# Mutations in a minibinder against an (S)-ureidoglycine aminohydrolase cupin domain-containing protein

The target is an (S)-ureidoglycine aminohydrolase cupin domain-containing protein.

Target sequence: MNNTTALTSAADADERWEPFVHEGVQVGEVHWLSQEIRDSGPVVSGLWRISAEAGAQLPYAVAGTEMFQVLEGEAVLEQVDGTSIKLVPGVIISLPDGYTATWRTSSDFKKFFVVA

Starting binder: SSRERYPEVFSADVAREAFGLSADDDIEFSSEITPNYTEYTYRYGDSSLQIAVFKKFVFLRYKRGRITYISIAPASESPEDVKRRLLRDIPRQ

Modelled complex:
């Protein structure tokens, strides 16, 4: 049986982080991990990080289910109905397909995410 | 079906543009049809543009050099909008 090499992230290895661009604007950086195609749909995972300045206010929209855990920093998801979700290190959240909100981060931020 | 429109919208010329190539450059095209999705792939050397169209979602992966762009969009989004976003969001050379 052939072993499949496990994927790992090295938190500060600059060459593994790539610009993440939305609407022509860089909104942080991504370190991709899993990029799989399954019968039911794609499965993608990785790390995302953003500076406080770049992440001050972003539109946030999810296609597929996104689960993530906050690794560093703090952010808020401001929802259309006026409620907010506070995101701090250790928080785990699941966002459903079609979820939208406004993302605001007040500090340099990093999360581990899976979209499926 | 949106599966049929993706090769027409993401033509070889679109892939050449995404890879920074001229109209005269030969690129490779392949496709795979399964019961659950249809996949279209353009390749030139180490560059690739892969589009997998599922019932509910479209997965798009662009690679060129050290750059990887990944997009997952609802299948209801028009292929033209998916293309426009790709070309806007990948790095220019």
């Amino acid at each position: 049986m052939n072993n499949t090499t496990a994927l790992t992230s090295a938190a500060d290895a600059d060459e593994r982080w790539e610009p993440f661009v939305h609407e022509g604007v860089q909104v942080g950086e991504v370190h991709w991990l899993s990029q799989e195609i399954r019968d039911s749909g794609p499965v993608v995972s990785g790390l995302w990080r953003i500076s406080a300045e770049a992440g001050a206010q972003l539109p946030y929209a999810v296609a597929g289910t996104e689960m993530f855990q906050v690794l560093e920093g703090e952010a808020v998801l401001e929802q259309v109905d006026g409620t907010s979700i506070k995101l701090v290190p250790g928080v785990i959240i699941s966002l459903p397909d079609g979820y939208t909100a406004t993302w605001r981060t007040s500090s340099d931020f990093k999360k581990f995410f899976v979209v499926a | 079906s949106s599966r049929e429109r993706y090769p027409e919208v993401f033509s070889a010329d679109v892939a050449r543009e995404a890879f920074g190539l001229s109209a005269d450059d030969d690129i490779e095209f392949s496709s795979e049809i399964t019961p659950n999705y249809t996949e279209y792939t353009y390749r030139y050397g180490d560059s690739s543009l892969q589009i997998a169209v599922f019932k509910k979602f479209v997965f798009l992966r662009y690679k060129r050099g050290r750059i990887t762009y990944i997009s997952i969009a609802p299948a209801s989004e028009s292929p033209e909008d998916v293309k426009r976003r790709l070309l806007r969001d990948i790095p220019r050379q």

All structures, and all gains, losses or neutral effects described here, are computed rather than measured.

## Threonine 68 to glycine

The starting binder is the first working design, against which candidates are compared. Its strand residue Thr68 forms backbone hydrogen bonds with target Glu18 and Trp32 and rests against Trp32. With glycine in place, predicted binding is far weaker. No reliable complex emerges. Glycine can still form backbone bonds, but its flexibility and missing side chain probably undermine this strand pairing.

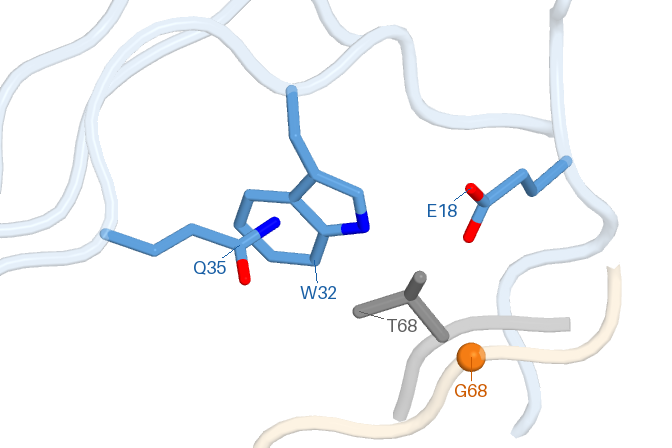
Threonine 68 (gray) to glycine (orange), with target Glu18, Trp32 and Gln35 (blue). The close-ups each come from a single predicted structure, whose polar contacts are dashed; only those that persist from model to model count as bonds in the text.

## Arginine 61 to leucine

Binder Arg61, on a neighboring strand, hydrogen-bonds to target Gln35. Leucine is expected to be a large setback. The binder's placement becomes uncertain, plausibly because a shorter, nonpolar side chain cannot supply that bond.

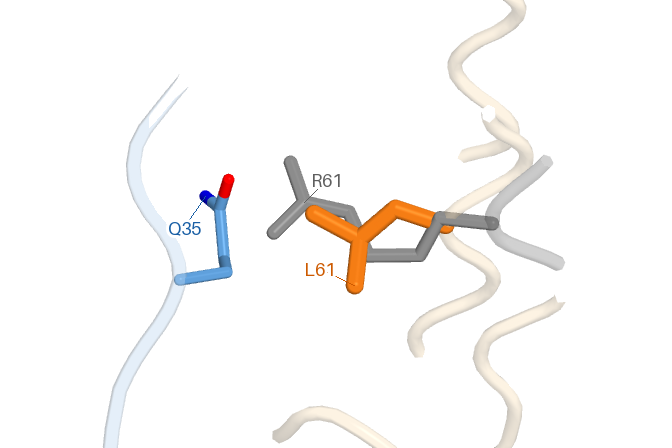
Arginine 61 to leucine, with target Gln35.

## Asparagine 36 to lysine and isoleucine 72 to valine

Binder loop residue Asn36 touches and hydrogen-bonds to target Asp39, while strand residue Ile72 meets target Pro42, Val44 and Val115. The prediction for the pair is reduced binding. Lys36 touches Asp39 without the bond. Val72 keeps Pro42 and trades both target valines for Ala63, which binder Phe57 also reaches. Either mutation could be responsible.

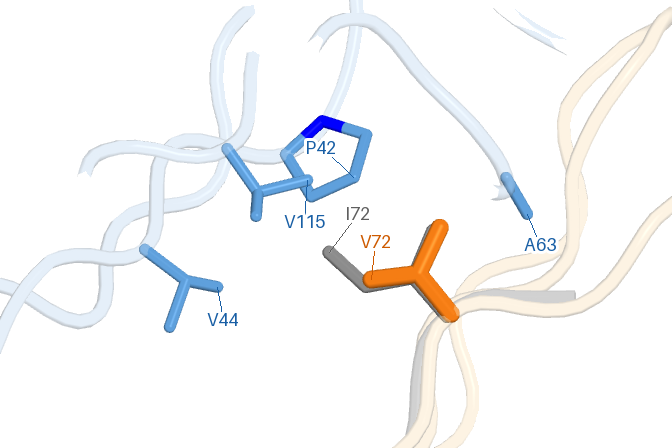
Isoleucine 72 to valine, with target Pro42, Val44, Ala63 and Val115.

## Phenylalanine 54 to tryptophan

Binder Phe54, in a loop, lies against target Ile37, Gly41 and Pro42. With tryptophan in place, the target is predicted to be engaged better, and this candidate becomes the working design.

Trp54 retains those contacts and adds hydrogen bonding to the backbone of target Arg38 and Asp39. Binder Tyr37, Phe57 and Ile72 also gain contact with target Asp39, Pro42 and Ala63, respectively. Tryptophan likely suits this loop because it combines a broad ring with an NH donor that phenylalanine lacks.

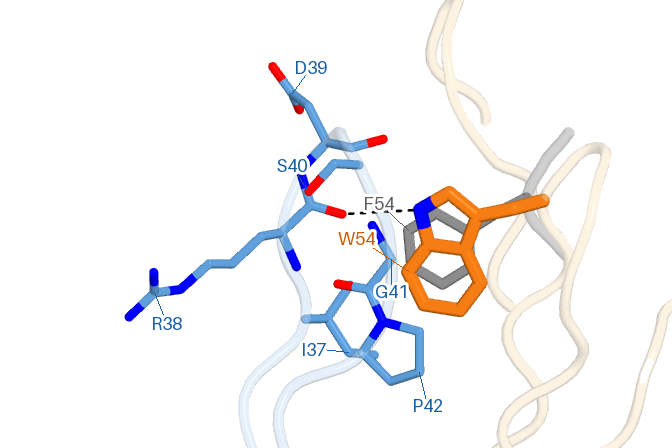
Phenylalanine 54 to tryptophan, with target Ile37 through Pro42.

## Tryptophan 54 to methionine

Binder Trp54 now provides both packing and hydrogen bonding at that target loop. Methionine is likely a major step back in modelled binding. It still touches target Ile37, Gly41 and Pro42, but the hydrogen bonds disappear. Despite small gains elsewhere, binder Tyr37 loses target Asp39 and binder Arg85 loses target Glu23. A flexible hydrophobic chain seems a poor substitute for the rigid ring and its donor.

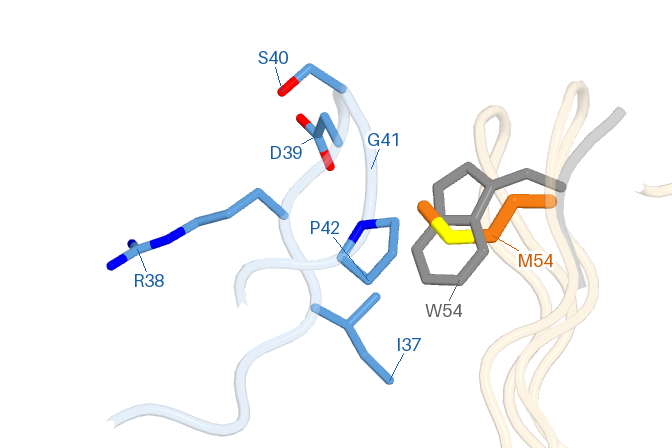
Tryptophan 54 to methionine, with target Ile37 through Pro42.

## Isoleucine 67 to aspartate

Binder Ile67, beside Thr68 in the strand, only grazes target Glu18. Aspartate is predicted to reduce binding sharply. No dependable binding mode remains. Lost contact hardly explains this, but aspartate is a poor strand former and may be repelled by Glu18.

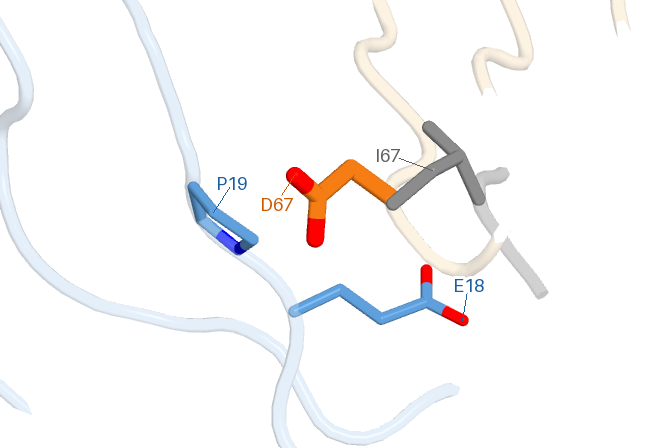
Isoleucine 67 to aspartate, with target Glu18 and Pro19.

## Phenylalanine 57 to serine

Binder strand residue Phe57 sits against target Pro42, Gly64 and Asp97. With serine in place, computed binding falls far below that of the working design. The complex cannot be modelled with confidence, probably because a small polar group leaves bare the surface that the ring covered.

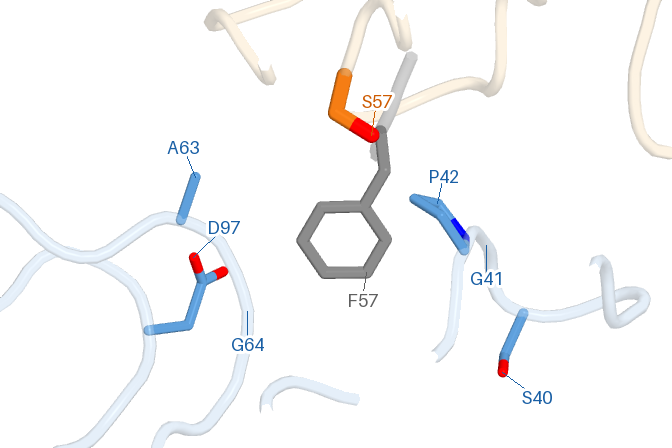
Phenylalanine 57 to serine, with nearby target residues including Pro42, Gly64 and Asp97.

## Alanine 73 to isoleucine and aspartate 89 to proline

Binder strand residue Ala73 brushes target Ala63. Helix residue Asp89 contacts target Val21 and His22 and hydrogen-bonds to the backbone of Glu23 and Gly24. Together, the mutations are a predicted setback.

Ile73 remains marginal, and Pro89 merely skims Gly24. Binder Tyr69 gains target Val21, but Phe57 loses target Pro42 and Thr68 loses its backbone bonds. Proline lacks the carboxylate and may distort the helix, although its effect is not isolated here.

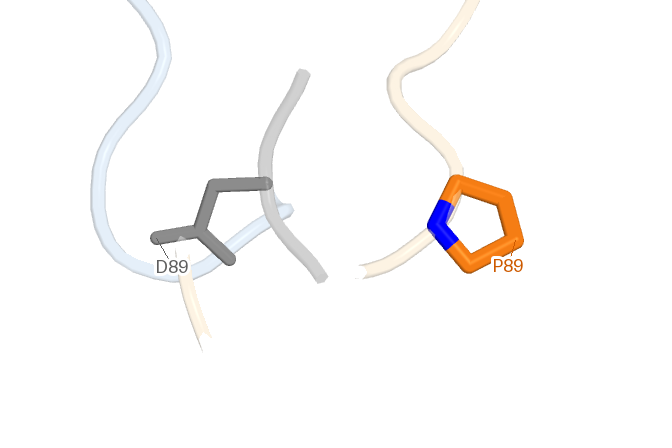
Aspartate 89 to proline, with the old binder laid onto the new pose and no target residue close enough to draw.

## Phenylalanine 59 to proline

Binder strand residue Phe59 covers target Ile37, Pro42 and Val44. The predicted effect of proline is a severe loss of binding. No convincing pose is found. Proline removes both the aromatic ring and the backbone NH, so it may damage the binder's sheet as well as the hydrophobic contact.

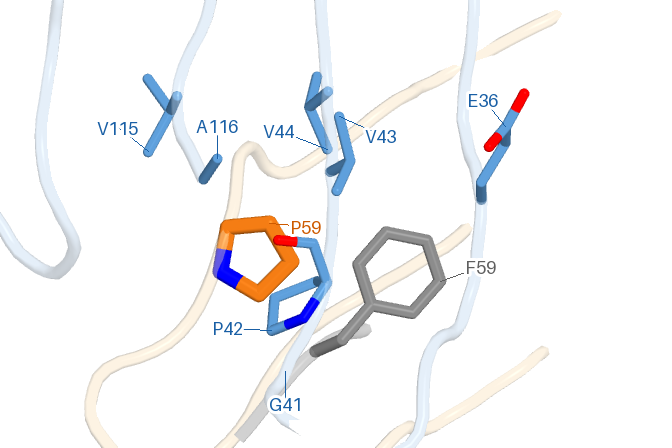
Phenylalanine 59 to proline, laid onto the earlier design's pose, with nearby target residues including Pro42 and Val44.

## Glutamate 39 to isoleucine and lysine 56 to leucine

Binder strand residue Glu39 and loop residue Lys56 lightly touch target Ile37 and Asp97, respectively. With both mutations in place, the target is predicted to be engaged far less well. The binder adopts a different pose, with Ile39 against target Ile92 and Leu56 just reaching target Arg38, Val43 and Val114. Replacing peripheral charges with hydrophobic groups may encourage a competing orientation, but neither mutation can be singled out.

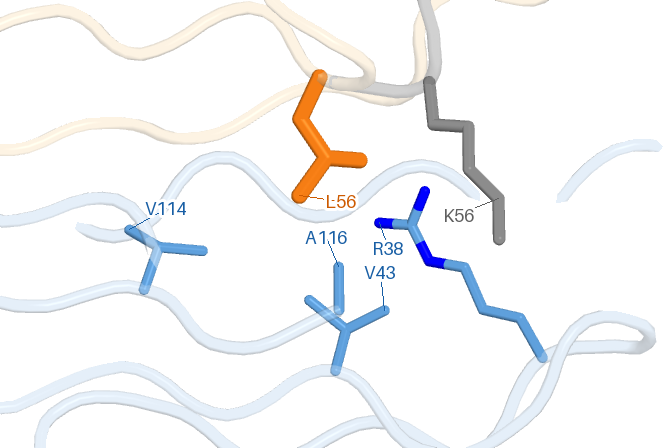
Lysine 56 to leucine, with the old binder laid onto the new pose and target Arg38, Val43, Val114 and Ala116.

## Arginine 85 to glutamate

Binder Arg85, in the helix, leans on target Glu23 and forms a salt bridge with it. Glutamate is expected to be a substantial setback. It makes no lasting target contact, and binder Phe59 and Ile72 both lose target Val44. The reversal likely turns attraction to Glu23 into repulsion.

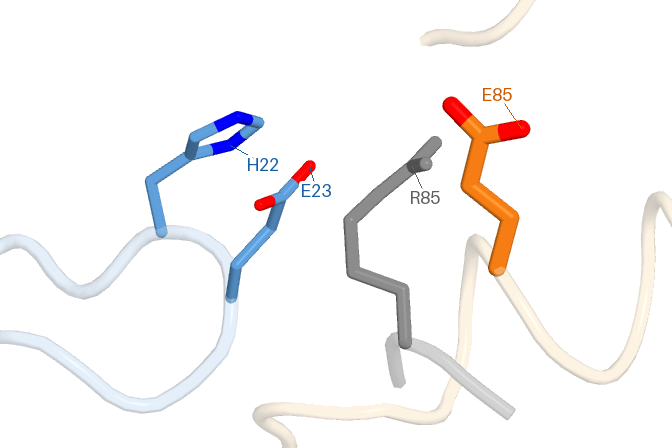
Arginine 85 to glutamate, with target His22 and Glu23.

## Isoleucine 70 to lysine

Binder strand residue Ile70 nestles against target Trp32, Gln35 and Val44. Lysine is predicted to weaken binding greatly. The binder has no well-defined placement, probably because this largely hydrophobic site cannot compensate for burying a charge.

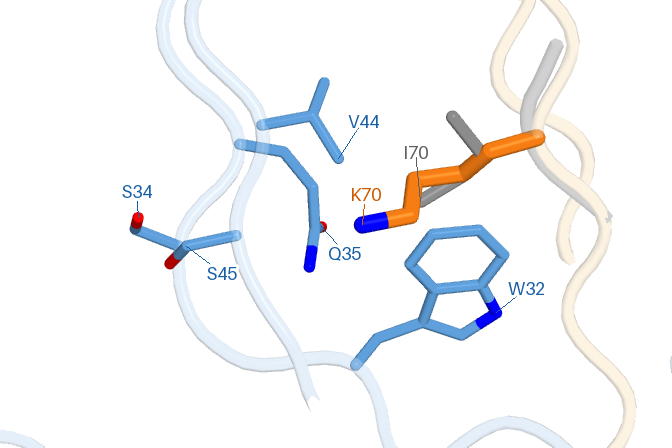
Isoleucine 70 to lysine, laid onto the earlier design's pose, with nearby target residues including Trp32, Gln35 and Val44.

## Arginine 88 to leucine

Binder helix residue Arg88 contacts target Glu23 and Gly24 and forms a salt bridge with Glu23. With leucine in place, modelled binding is stronger, and the mutation joins Trp54 in the working design.

Leu88 keeps both contacts without the salt bridge, so the contacts do not explain the gain. The bridge may be dispensable with binder Arg85 nearby, and leucine may offer the same packing with less flexibility.

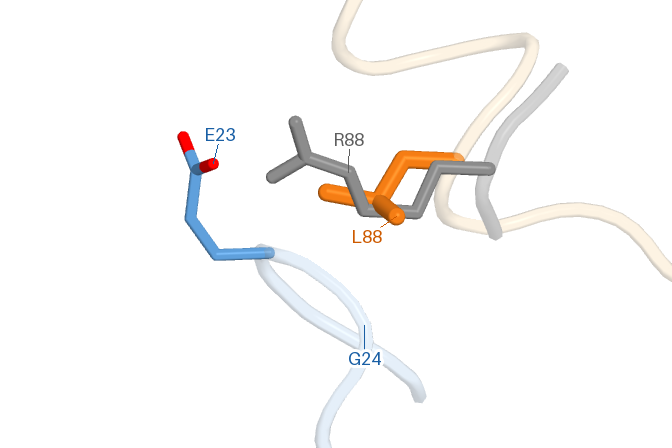
Arginine 88 to leucine, with target Glu23 and Gly24.

## Lysine 56 to tyrosine

In the current working design, binder Lys56 forms a salt bridge with target Asp97. Tyrosine is likely a large setback for predicted binding. No trustworthy complex results. This candidate and the earlier one containing Leu56 both remove the positive charge, suggesting that it helps orient the binder near Asp97.

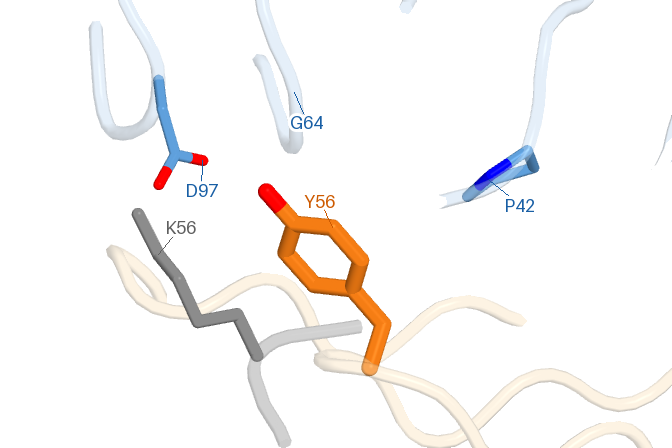
Lysine 56 to tyrosine, laid onto the earlier design's pose, with target Pro42, Gly64 and Asp97.

## Phenylalanine 59 to tryptophan and proline 74 to arginine

Binder Phe59 contacts target Ile37, Pro42 and Val44, while strand residue Pro74 only brushes target Ala63. The prediction for the pair is enhanced binding, and both mutations enter the working design.

Trp59 keeps Ile37 and Pro42 and exchanges Val44 for Gln35. Arg74 forms a salt bridge with target Asp97. Meanwhile, binder Ile72 loses target Val44, Ala63 and Val115. The larger ring, the new charge pair or both may outweigh those losses.

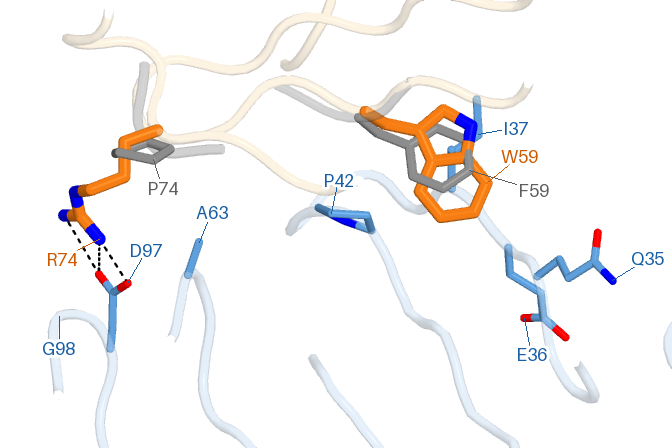
Phenylalanine 59 to tryptophan and proline 74 to arginine, with nearby target residues including Gln35, Ile37, Pro42 and Asp97.

## Serine 30 to glutamate

Binder strand residue Ser30 has no persistent contact with the target. With glutamate in place, predicted binding is weaker than for the working design. Glu30 also stays clear of the target, although binder Phe57 loses target Ala63. The contacts offer no direct explanation.

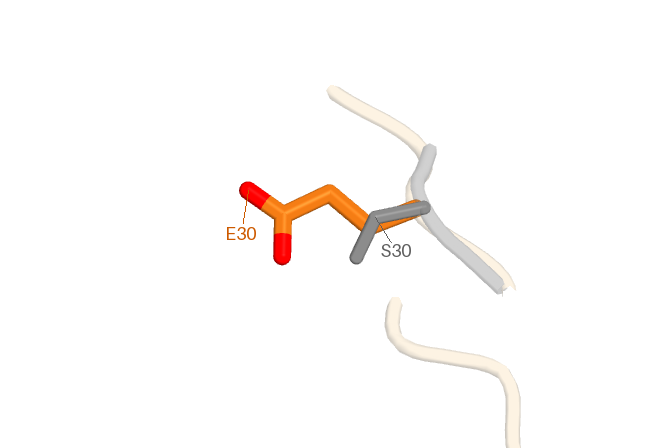
Serine 30 to glutamate, with no target residue close enough to draw.

## Aspartate 89 to serine

Binder Asp89 still touches target Val21 and His22 and hydrogen-bonds to the backbone of Glu23 and Gly24. Serine is expected to be a major setback. It retains only Val21. Binder Thr68 gains a hydrogen bond to target Glu18 but loses its backbone bond to Trp32, and binder Ile70 loses target Val44. A short hydroxyl probably cannot grip the loop's backbone NH groups as a carboxylate does.

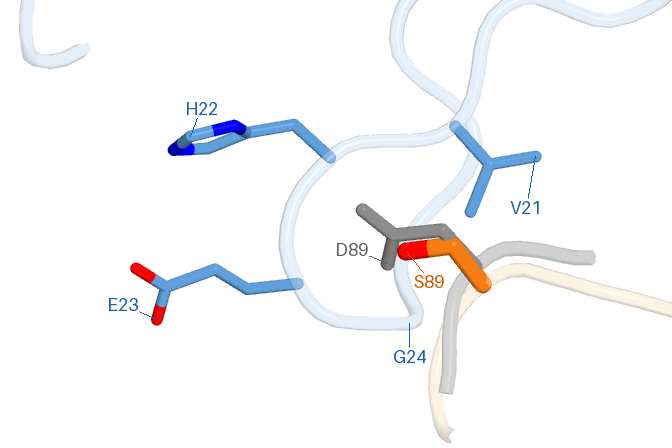
Aspartate 89 to serine, with target Val21 through Gly24.

## Tryptophan 59 to phenylalanine and aspartate 89 to serine

Binder Trp59 meets target Gln35, Ile37 and Pro42, while Asp89 holds the target segment from Val21 to Gly24. Together, the mutations are predicted to reduce binding markedly.

Phe59 trades Gln35 for Val44, and binder Ile72 recovers target Val44 and Val115. Ser89 touches Val21 and bonds to the Glu23 backbone, but the Gly24 bond and binder Arg85's salt bridge are lost. Since Ser89 alone causes a large predicted drop, this result says little about Phe59.

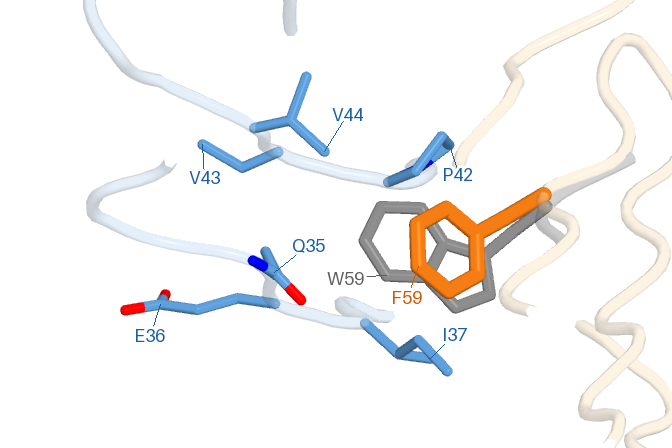
Tryptophan 59 to phenylalanine, with nearby target residues including Gln35, Ile37, Pro42 and Val44.

## The resulting design and what the target favors

The best design carries Trp54, Trp59, Arg74 and Leu88. Its interface is confidently modelled, and it is predicted to bind far better than the starting binder.

Final binder: SSRERYPEVFSADVAREAFGLSADDDIEFSSEITPNYTEYTYRYGDSSLQIAVWKKFVWLRYKRGRITYISIARASESPEDVKRRLLLDIPRQ

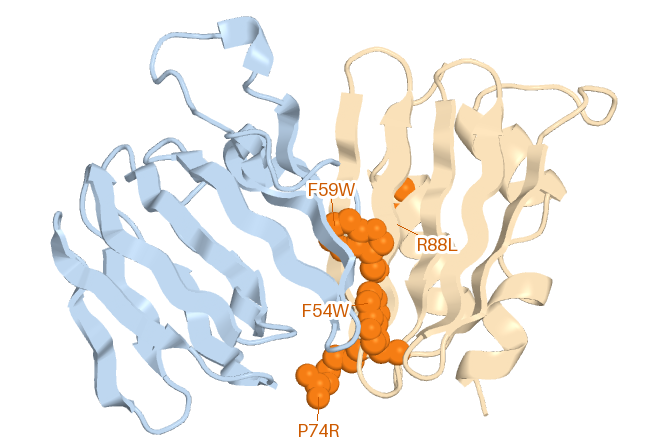
The whole final complex, with the target pale blue, the binder pale orange and side chains that differ from the start as orange spheres.

The predictions favor aromatic binder side chains around target Ile37 and Pro42: tryptophan at 54, where it also hydrogen-bonds to the loop backbone, phenylalanine at 57, and a large ring at 59. Beside target Trp32, they favor strand-forming Thr68 and hydrophobic Ile70, with Arg61 bonding to target Gln35.

Polar contacts appear to secure the edges. Binder Arg84 and Arg85 pair with target Glu23, and Asp89 holds that loop's backbone, while position 88 does better with leucine than arginine. Near target Asp97, the predictions favor keeping binder Lys56 and support Arg74, though its benefit is not separated from that of Trp59.

They disfavor shrinking the aromatics, placing glycine or proline in the central contact strands, burying charge at binder position 70, putting acidic residues at 67 or 85, and giving up the carboxylate at 89.